Target, an amidohydrolase family protein from an Actinomycetes bacterium: MLQPQVLETLKEIAHLGLTLDYVAINDAHIHAIAQVAGKIPSLKIVVDHAAKPDIAGHVLHPWKESMAALASNPQIFTKFSGFNTLSSPQWTVDDWRPYFEHIIDVFTPNRVMTGSDWPFSALANGYSTVWRAQQELIATLSIADQEKIARTTAINFYSLEI
Starting binder, an antibody Fv with its heavy chain variable domain (HC) first and its light chain variable domain (LC) second: VH: EVQLQQSGAELVKPGASVKLSCTASGFTFSKSYIHWVKQRPEKGLEWIGRINPARGTTKYDPKFQDKATITADTSSNTAYLQLSSLTSEDTAVYYCAGEYTSALIYWGQGTTLTVSS VL: DIQMTQSPASLSASVGETVTITCRASGNIFNSLAWYQQKQGKSPQLLVYNAENLADGVPSRFSGSGSGTQYSLKINSLQPEDFGSYYCQHDLNNIWTFGGGTKLEIK

Backbone model:
């Protein structure tokens, strides 16, 4: 990520006004993308799956601190998605709650989205247990913040025309 | 009807502390961030910080981090702003405001604080 | 830290005129921008949120626009009640930042 050739490519992406969808699988990846954000403040970055916290292990640290530090970069957004794949097979919505609440606190609804493929994801997921668990957590927010996470944040990040 | 009712004007001496209050009615206090905003005479608005009343978590502008302490009591729907080590620079009107839509929709009437020897 | 520069600092206009107030951010704020009106001696009131959405009860002569780093508030056909101070604000990095304000005075 921090090699000079990669940084020059990322600077070109930023110059063209394009966005970066980034998958972090460990704390080192979170640290690396935070350094990129510092070096290229114009680069629009979204971190998929809230940087894949270990929900199955009920592990909050150091992910919690690392995400808070990452969220200090205003051009970095995150997606609330895929928590079922990070969970044990017998997961419940309460397993997700501490992670969801944390990303809302540190990114705010202005920088959290459920996915870039809305409305297809809403239609495809409308009958699934995963989608219902996501909606249960989102429903704890104000109506306006629910609309941000479901739609407005992605529109603003990707500069979508609706 | 949504209302934010703030405590009355305060006249205090330099070096003292003061605790201002803001009581909400007509909306769910535990689901809204409560903000504090400072306005000195003939000056613009300055954001001090906010609180999530349900979790007790706060955020401050760094300029106010050592000056201000924001707390909330969900049983009384009241938010508080404590200001310490008061100086003449703290003389201002202080507003509380309720967040909705990531904007400050509900504003209290303001509390005038005068710091004078 | 994303700074806000609001211009002009003051503006004189007549009833019936159209005016535009601008805010420039030092970095992309992704349309997370609000506009407030404050009349003399009163609390601020929300006019526009998310750059373009009028708050409830705000007359349609007000409109917000912009994207990226540059945003504007337009007031068509000024009315006597529109004179006062106007502030923009962003909240993107959890540090809410107001612009310096624009005082709109009757000519």
């Amino acid at each position: 990520m921090l090699q000079p050739q990669v940084l020059e490519t990322l600077k070109e992406i930023a110059h063209l006004g394009l966005t970066l969808d980034y998958v972090a699988i460990n704390d080192a990846h979170i640290h690396a993308i935070a350094q990129v954000a510092g070096k290229i403040p114009s680069l629009k970055i979204v971190v998929d799956h809230a940087a894949k916290p270990d929900i199955a292990g009920h592990v909050l640290h150091p992910w919690k601190e690392s995400m808070a530090a990452l969220a200090s970069n205003p051009q970095i957004f995150t997606k609330f998605s895929g928590f079922n794949t990070l969970s044990s097979p017998q997961w419940t919505v309460d397993d997700w709650r501490p992670y969801f609440e944390h990303i809302i606190d540190v990114f705010t609804p202005n920088r959290v989205m459920t996915g870039s493929d809305w409305p297809f994801s809403a239609l495809a997921n409308g009958y699934s247990t995963v989608w219902r668990a996501q909606q249960e957590l989102i429903a704890t927010l104000s109506i306006a913040d629910q609309e941000k996470i479901a739609r407005t944040t992605a529109i603003n990040f990707y500069s979508l025309e609706i | 009807e949504v209302q934010l009712q703030q405590s009355g004007a305060e006249l205090v001496k330099p070096g003292a502390s003061v605790k201002l209050s803001c009581t909400a009615s007509g909306f769910t206090f535990s689901k809204s961030y409560i903000h504090w905003v400072k306005q000195r005479p003939e000056k613009g608005l300055e954001w001090i910080g906010r609180i999530n009343p349900a979790r007790g978590t706060t955020k401050y502008d760094p300029k106010f981090q050592d000056k201000a302490t924001i707390t909330a009591d969900t049983s009384s729907n009241t938010a508080y702003l404590q200001l310490s080590s008061l100086t003449s620079e703290d003389t201002a009107v202080y507003y509380c405001a309720g967040e909705y839509t990531s904007a400050l929709i509900y504003w209290g009437q303001g509390t005038t604080l005068t710091v004078s020897s | 830290d994303i700074q806000m520069t609001q211009s002009p600092a003051s503006l004189s206009a007549s009833v019936g005129e159209t005016v535009t107030i601008t805010c420039r951010a030092s970095g992309n704020i992704f349309n997370s921008l609000a506009w407030y009106q404050q009349k003399q001696g009163k609390s601020p009131q929300l006019l526009v949120y998310n750059a373009e959405n009028l708050a409830d009860g705000v007359p349609s002569r007000f409109s917000g626009s912009g994207s990226g780093t540059q945003y504007s508030l337009k007031i068509n056909s000024l009315q006597p009640e529109d004179f006062g101070s106007y502030y923009c604000q962003h909240d993107l990095n959890n540090i809410w930042t107001f612009g310096g304000g624009t005082k709109l005075e009757i000519k």

Residues are numbered sequentially along each chain, not by an antibody numbering scheme. Every structure here is modelled, and every change in binding comes from a computational model scoring those predicted interfaces, not from an experiment.

The target site combines helices and loops. Its helices carry charge, with acidic Asp105, Asp145 and Glu147 beside basic Lys148. The loops offer Pro74, Gln75, Asn110 and Arg111, and Phe77 lies on a neighboring strand. In the starting model, the heavy chain faces mostly the helices: HC Arg55 forms a salt bridge with target Asp105, HC Tyr100 packs against target Ala144, and HC Ser102 reaches target Asn110 and Lys148. The light chain covers the loops, chiefly through LC Phe30 and LC Leu92, with hydrogen bonds from LC Asn50, LC Asp91 and LC Asn94.

Each round makes one or two replacements in the template, which is the best design so far. A variant predicted to bind better becomes the next template; otherwise the template stays as it is.

**Round 1: LC Leu92Phe**

LC Leu92 sits in CDR-L3. Its side chain packs against target Pro74 and Arg111, and its backbone hydrogen-bonds to Arg111. The replacement keeps the position nonpolar but installs a larger, aromatic side chain.

The binder bearing LC Leu92Phe is predicted to underperform the template. The model no longer places the binder with confidence, so there are no new contacts to read. Phe may be too bulky for this spot as the template presents it, though that is only an inference. The template is unchanged.

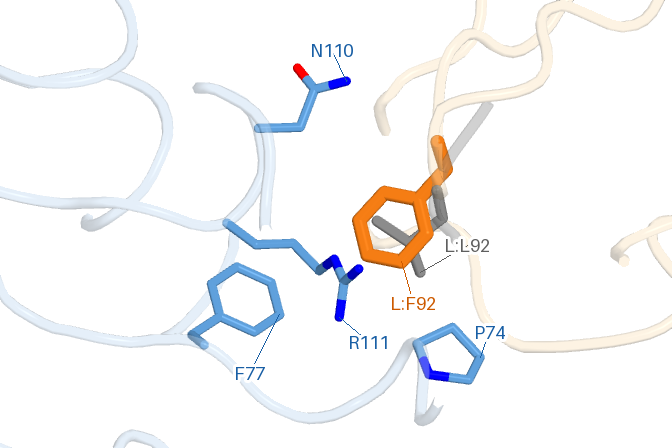
LC Leu92Phe near target Pro74, Phe77, Asn110 and Arg111, with the old side chain in gray, the new one in orange and the target's residues in blue. Here and below, any dashes link polar atoms that lie close in one sampled model; some don't hold up in repeat predictions, and the text doesn't count them.

**Round 2: LC Phe30Tyr**

LC Phe30, in CDR-L1, has the broadest contact of any light-chain residue. It packs against target Lys44, Gln75, Phe77, Asn156 and Phe157, and its backbone hydrogen-bonds to Asn156. Tyr keeps the ring and adds a hydroxyl.

When LC Phe30Tyr is introduced into the template, binding to the target is predicted to be greatly weakened. The modelled interface loses its definition. A likely reason is that the added polar group suits the surroundings of Phe77 and Phe157 poorly. The template stands.

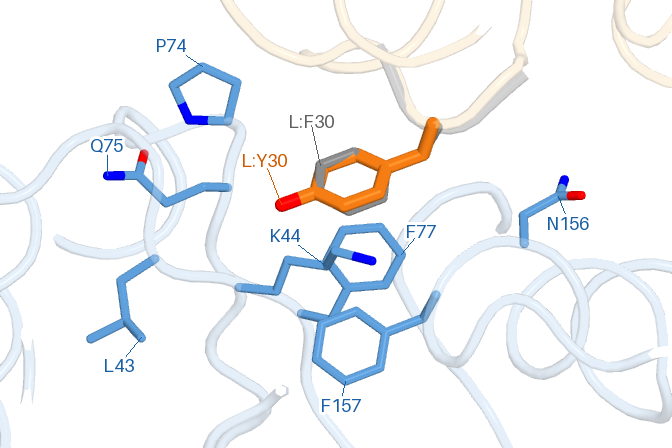
LC Phe30Tyr with target Lys44, Gln75, Phe77, Asn156 and Phe157 around it.

**Round 3: LC Phe30Leu**

The same LC Phe30, with the same contacts, now becomes Leu. This side chain is still nonpolar, but it is smaller and has no aromatic ring.

Predicted binding by the LC Phe30Leu variant trails that of the template by a wide margin. Again no dependable arrangement of the two proteins emerges. Leu probably fills less of the space among these target residues and cannot offer a ring to the two Phe side chains. The template does not change.

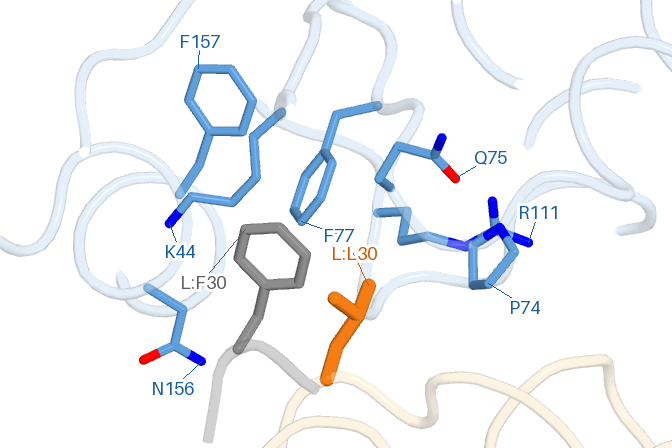
LC Phe30Leu beside target Lys44, Gln75, Phe77, Asn156 and Phe157.

**Round 4: LC Leu92Gln**

Attention returns to LC Leu92, which packs against target Pro74 and Arg111. Gln is similar in length to Leu but ends in a polar amide.

The binder bearing LC Leu92Gln is predicted to underperform the template badly. The model cannot settle on an interface for it. The amide is probably a poorer partner than Leu for nonpolar Pro74. The template is kept.

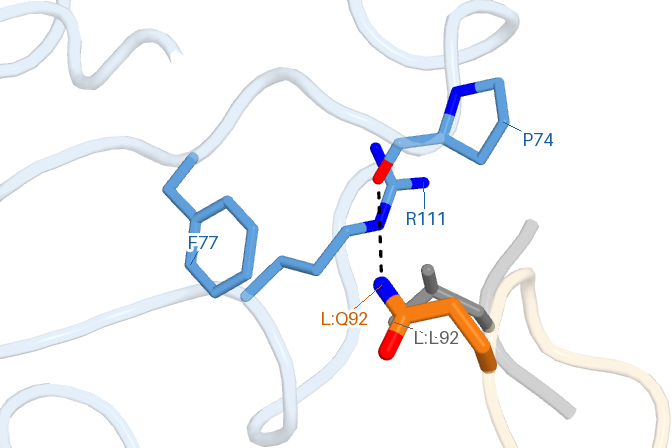
LC Leu92Gln near target Pro74, Phe77 and Arg111.

**Round 5: LC Leu92Asn**

Asn at the same position carries the same amide on a shorter side chain. It tests whether a compact polar group can replace Leu beside target Pro74 and Arg111.

When LC Leu92Asn is introduced into the template, binding to the target is predicted to be much weakened. Confidence in the modelled complex is lost here too. Asn is both smaller and more polar than Leu, so it probably gives up nonpolar contact. The template remains in place.

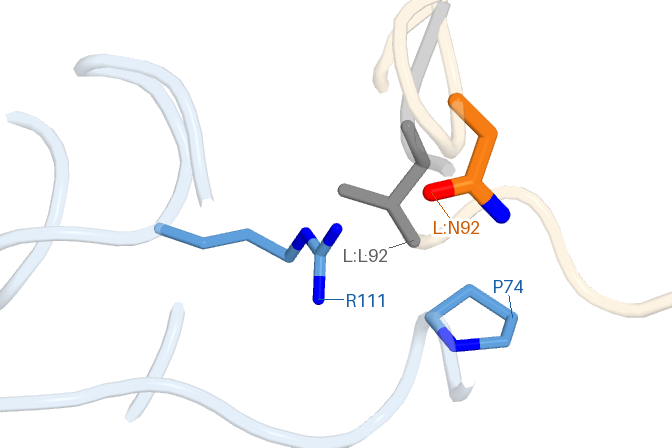
LC Leu92Asn beside target Pro74 and Arg111.

**Round 6: LC Phe30Trp**

LC Phe30 is replaced once more, this time by the largest aromatic side chain. Trp could in principle extend the packing against target Phe77 and Phe157, or it could need more room than the site has.

Predicted binding by the LC Phe30Trp variant falls far behind that of the template. No reliable placement comes out of the model. Size is the plainest suspect: the space that holds Phe may not admit the larger Trp. The template carries on unaltered.

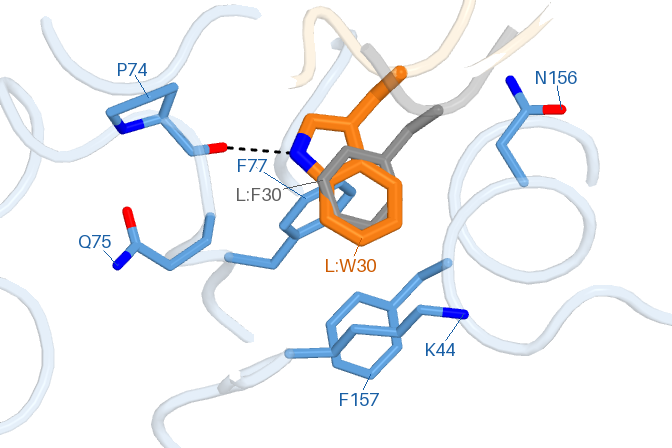
LC Phe30Trp among target Lys44, Gln75, Phe77, Asn156 and Phe157.

**Round 7: HC Ser102Asp**

HC Ser102 lies in CDR-H3. It hydrogen-bonds to target Asn110 and Lys148 and also packs against Lys148. Asp brings a negative charge to a place where the target shows a positive one.

The binder bearing HC Ser102Asp is predicted to underperform the template by a large margin, and its interface cannot be modelled with confidence. Attraction to Lys148 evidently does not rescue it. One possible reason is repulsion from target Asp145 and Glu147, which lie on the same helical face. The template holds its place.

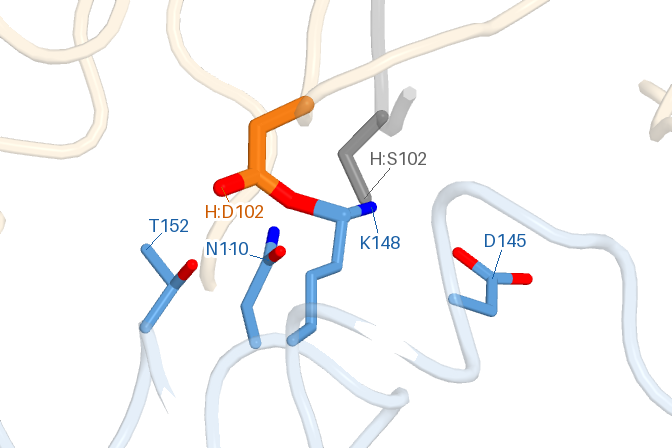
HC Ser102Asp near target Asn110, Asp145, Lys148 and Thr152.

**Round 8: LC Leu92Asp**

LC Leu92 now gives way to an acidic side chain. Target Arg111 could attract it, while target Pro74 offers it no matching charge.

When LC Leu92Asp is introduced into the template, binding to the target is predicted to be severely weakened. The model finds no trustworthy pose. The nonpolar contact that Leu makes probably matters more here than a possible charge attraction. The template is retained.

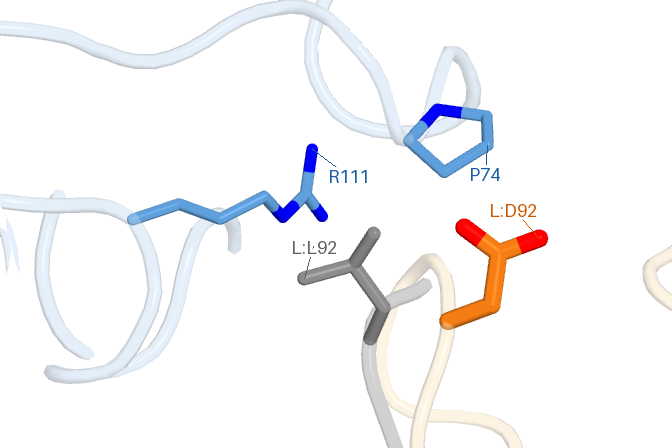
LC Leu92Asp laid onto the earlier design's pose, near target Pro74 and Arg111.

**Round 9: HC Tyr100Trp with LC Phe30Leu**

Two replacements arrive together. HC Tyr100, in CDR-H3, packs against target Ala144 and becomes the larger Trp. LC Phe30, with its wide contact around target Phe77 and Phe157, becomes Leu.

Predicted binding by the double variant trails that of the template by a wide margin, with no confident interface. LC Phe30Leu alone already gives a comparable result in Round 3, so the loss of the aromatic ring may be enough to explain this one. The effect of HC Tyr100Trp stays unknown. The template is not replaced.

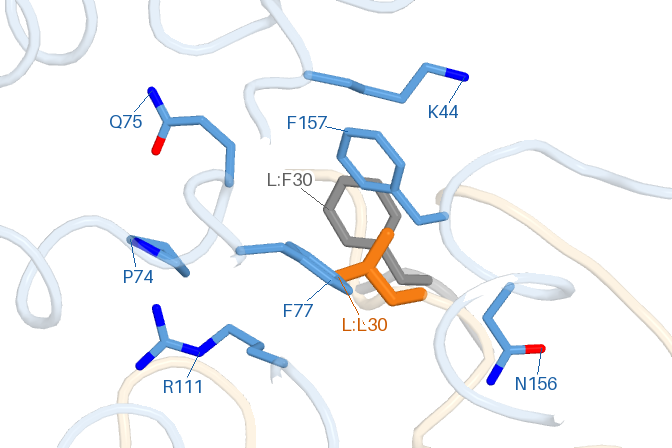
LC Phe30Leu laid onto the earlier design's pose, with target Lys44, Gln75, Phe77, Asn156 and Phe157.

**Round 10: HC Pro53Leu with LC Leu92Phe**

HC Pro53, in CDR-H2, has no steady contact with the target and becomes Leu. LC Leu92, which packs against target Pro74 and Arg111, becomes Phe, as in Round 1.

The binder bearing both replacements is predicted to outperform the template, and it becomes the new one. LC Phe92 now packs against target Pro74, Phe77 and Arg111. Elsewhere, HC Tyr33 gains contact and a hydrogen bond with target Asp145, and LC Asp91 gains a salt bridge with Lys148. The packing of HC Tyr100 on Ala144 and the hydrogen bonds of LC Asn50 and LC Asn94 are lost.

LC Leu92Phe alone scores below the starting design, so the gain belongs to the pair. HC Leu53 still makes no steady contact, and the contacts do not show how it helps.

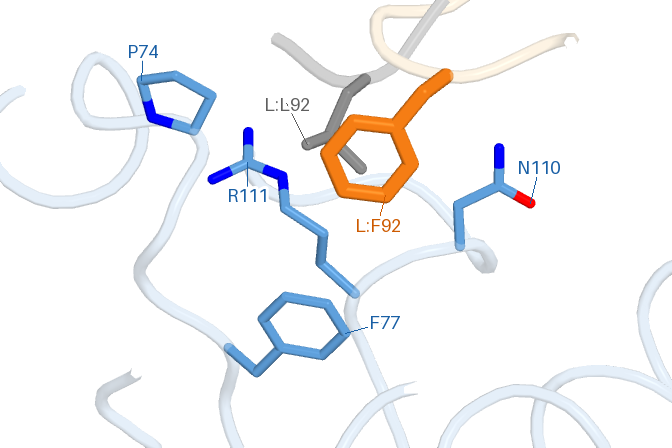
LC Leu92Phe near target Pro74, Phe77, Asn110 and Arg111.

**Round 11: LC Phe92Arg**

In the new template, LC Phe92 packs against target Pro74, Phe77 and Arg111. Arg is long enough to reach widely, but it is positively charged.

When LC Phe92Arg is introduced into the template, binding to the target is predicted to be strongly weakened, and the modelled complex becomes unreliable. Like charges repel, so target Arg111 is probably a poor neighbor for it. The Round 10 design remains the template.

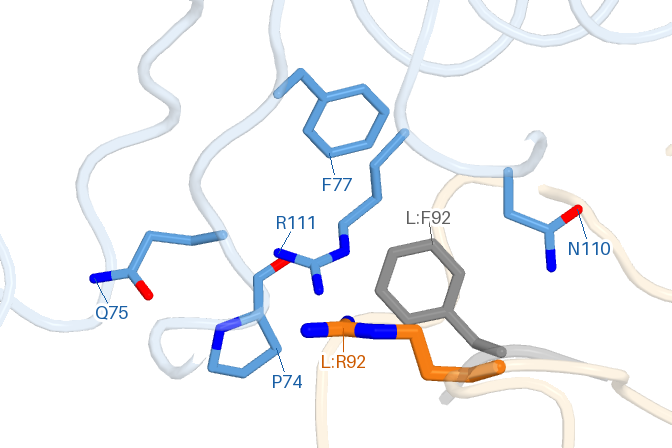
LC Phe92Arg laid onto the earlier design's pose, near target Pro74, Phe77, Asn110 and Arg111.

**Round 12: HC Tyr33Pro with HC Glu99Ser**

HC Tyr33, in CDR-H1, packs against target Ser142 and Asp145 and hydrogen-bonds to Asp145. HC Glu99, in CDR-H3, forms a salt bridge with target Lys148 but also sits near the like charge of Asp145. Pro and Ser replace them together.

Binding by this double variant is predicted to fall well short of the template's, and no firm interface is modelled. Pro cannot supply the hydroxyl of Tyr, and Ser cannot supply the charge of Glu, so either loss could contribute. The two are not separated. The template is unaffected.

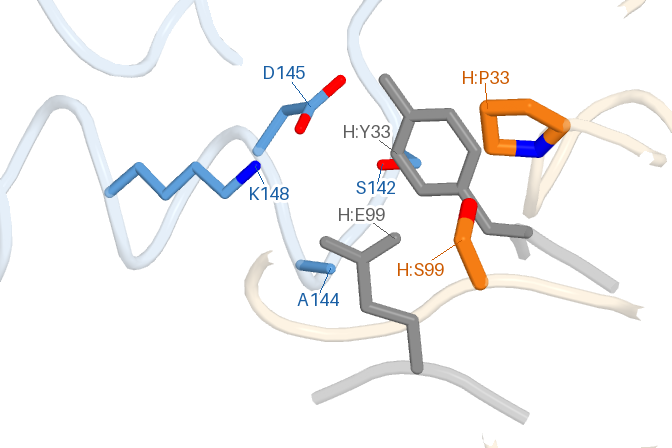
HC Tyr33Pro and HC Glu99Ser near target Ser142, Ala144, Asp145 and Lys148.

**Round 13: HC Tyr100Lys with LC Phe30Ala**

HC Tyr100 makes only light contact with target Ala144 and Glu147 in this template, and Lys takes its place. LC Phe30 still packs against Lys44, Gln75, Phe77, Asn156 and Phe157 of the target, and it is cut back to Ala.

The binder bearing both replacements is predicted to underperform the template heavily, again without a confident pose. Ala removes nearly all of the side chain that fills the light-chain contact, a plausible cause. The share due to HC Tyr100Lys cannot be told. The template persists.

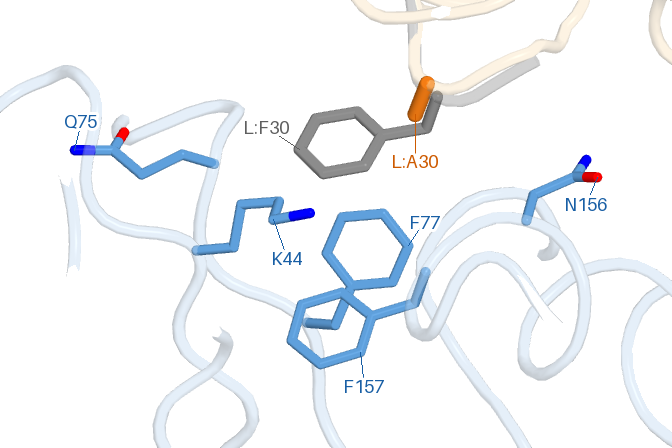
LC Phe30Ala laid onto the earlier design's pose, with target Lys44, Gln75, Phe77, Asn156 and Phe157.

**Round 14: LC Ser32Thr**

LC Ser32, in CDR-L1, hydrogen-bonds to target Asn156. Thr keeps the hydroxyl and adds one methyl group.

When LC Ser32Thr is introduced into the template, binding to the target is predicted to be greatly improved, and this variant becomes the template. Yet LC Thr32 makes only slight contact with target Asn110 and Asn156, and the hydrogen bond no longer appears. The contacts therefore do not explain so large a gain.

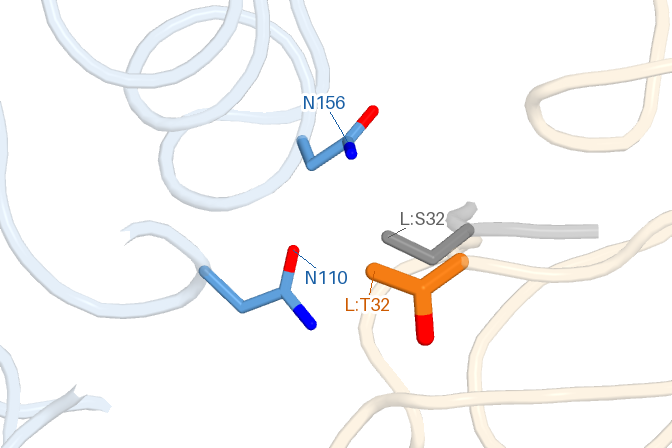
LC Ser32Thr beside target Asn110 and Asn156.

**Round 15: HC Lys31Arg with LC Asn31Gly**

HC Lys31, in CDR-H1, packs against target Ile143 and pairs with it backbone to backbone. LC Asn31, in CDR-L1, grazes target Asn156. Arg keeps the positive charge on the heavy chain, while Gly removes the light-chain side chain.

Predicted binding by the double variant trails that of the template by a wide margin. This time the model does show contacts. HC Arg31 hydrogen-bonds to the backbone of target Ala139 but gives up both interactions with Ile143. LC Gly31 still only grazes Asn156. LC Asp91 loses its hydrogen bond to Asn110, and HC Ala54 its packing on Ser142. These losses fit the result, but neither replacement can be blamed alone. The Round 14 design stays the template.

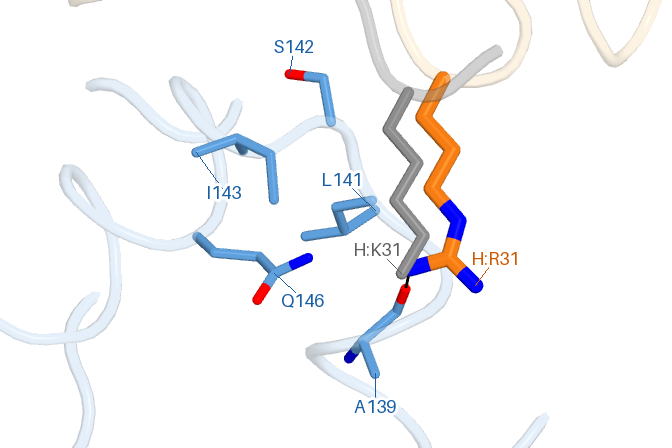
HC Lys31Arg near target Ala139, Leu141, Ser142, Ile143 and Gln146.

**Round 16: HC Leu104Ser**

HC Leu104 belongs to CDR-H3 but has no steady contact with the target. Ser is smaller and polar.

The binder bearing HC Leu104Ser is predicted to outperform the template, and it takes over that role. HC Ser104 does not contact the target steadily either. The changes appear elsewhere: HC Arg55 forms a salt bridge with target Asp105, and HC Tyr100 packs against Ile143 and pairs with Ala144 backbone to backbone. Two close like-charge pairs also disappear, HC Arg50 with Lys148 and HC Glu99 with Asp145. The benefit is probably indirect, through the way CDR-H3 settles.

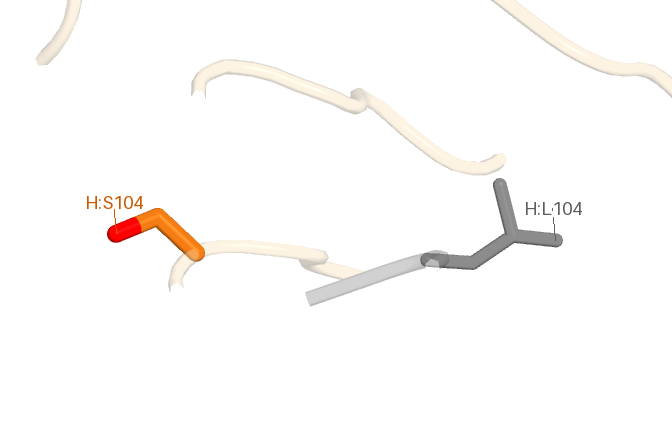
HC Leu104Ser, with the old binder laid onto the new pose and no target residue close enough to be drawn.

**The final design**

The last template is the best design overall, predicted to bind far better than the starting one. It carries HC Pro53Leu, HC Leu104Ser, LC Ser32Thr and LC Leu92Phe.

Final binder, HC then LC: VH: EVQLQQSGAELVKPGASVKLSCTASGFTFSKSYIHWVKQRPEKGLEWIGRINLARGTTKYDPKFQDKATITADTSSNTAYLQLSSLTSEDTAVYYCAGEYTSASIYWGQGTTLTVSS VL: DIQMTQSPASLSASVGETVTITCRASGNIFNTLAWYQQKQGKSPQLLVYNAENLADGVPSRFSGSGSGTQYSLKINSLQPEDFGSYYCQHDFNNIWTFGGGTKLEIK

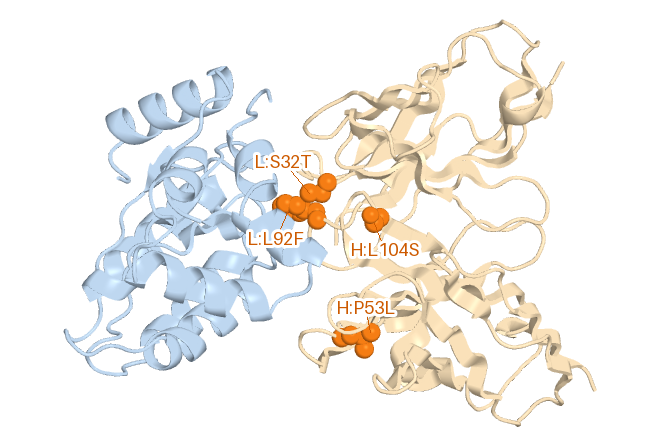
The whole final complex, with the target in pale blue, the binder in pale orange and the side chains that differ from the start as orange spheres.

**What this target wants from a binder**

On the light chain, the predictions favor Phe at position 30, packed among target Lys44, Gln75, Phe77, Asn156 and Phe157. Tyr, Leu and Trp each fail there alone, so ring, size and lack of polarity all seem to matter. Position 92 favors a nonpolar side chain against Pro74 and Arg111. Gln, Asn, Asp and Arg all score far lower, and Phe helps only in company with HC Pro53Leu. Thr at position 32 is strongly favored over Ser, for reasons the contacts leave open. LC Asp91, never varied, bridges to Lys148 and hydrogen-bonds to Asn110 in the final model.

On the heavy chain, the helices call for charges matched to their own. HC Arg55 pairs with Asp105 and HC Glu99 with Lys148, while HC Tyr33 hydrogen-bonds to Asp145. Replacing HC Tyr33 and HC Glu99 together is costly, though their separate shares are unknown. Position 102 favors small, neutral Ser, which hydrogen-bonds to Glu147 in the final model; acidic Asp is best avoided. HC Lys31 and HC Tyr100 make useful contacts with Ile143, but their replacements were tested only alongside light-chain changes, so the case for keeping them is weaker.

Finally, residues that do not touch the target still deserve attention. HC Leu104Ser improves the prediction without any steady contact of its own, and HC Pro53Leu does so in partnership with LC Leu92Phe.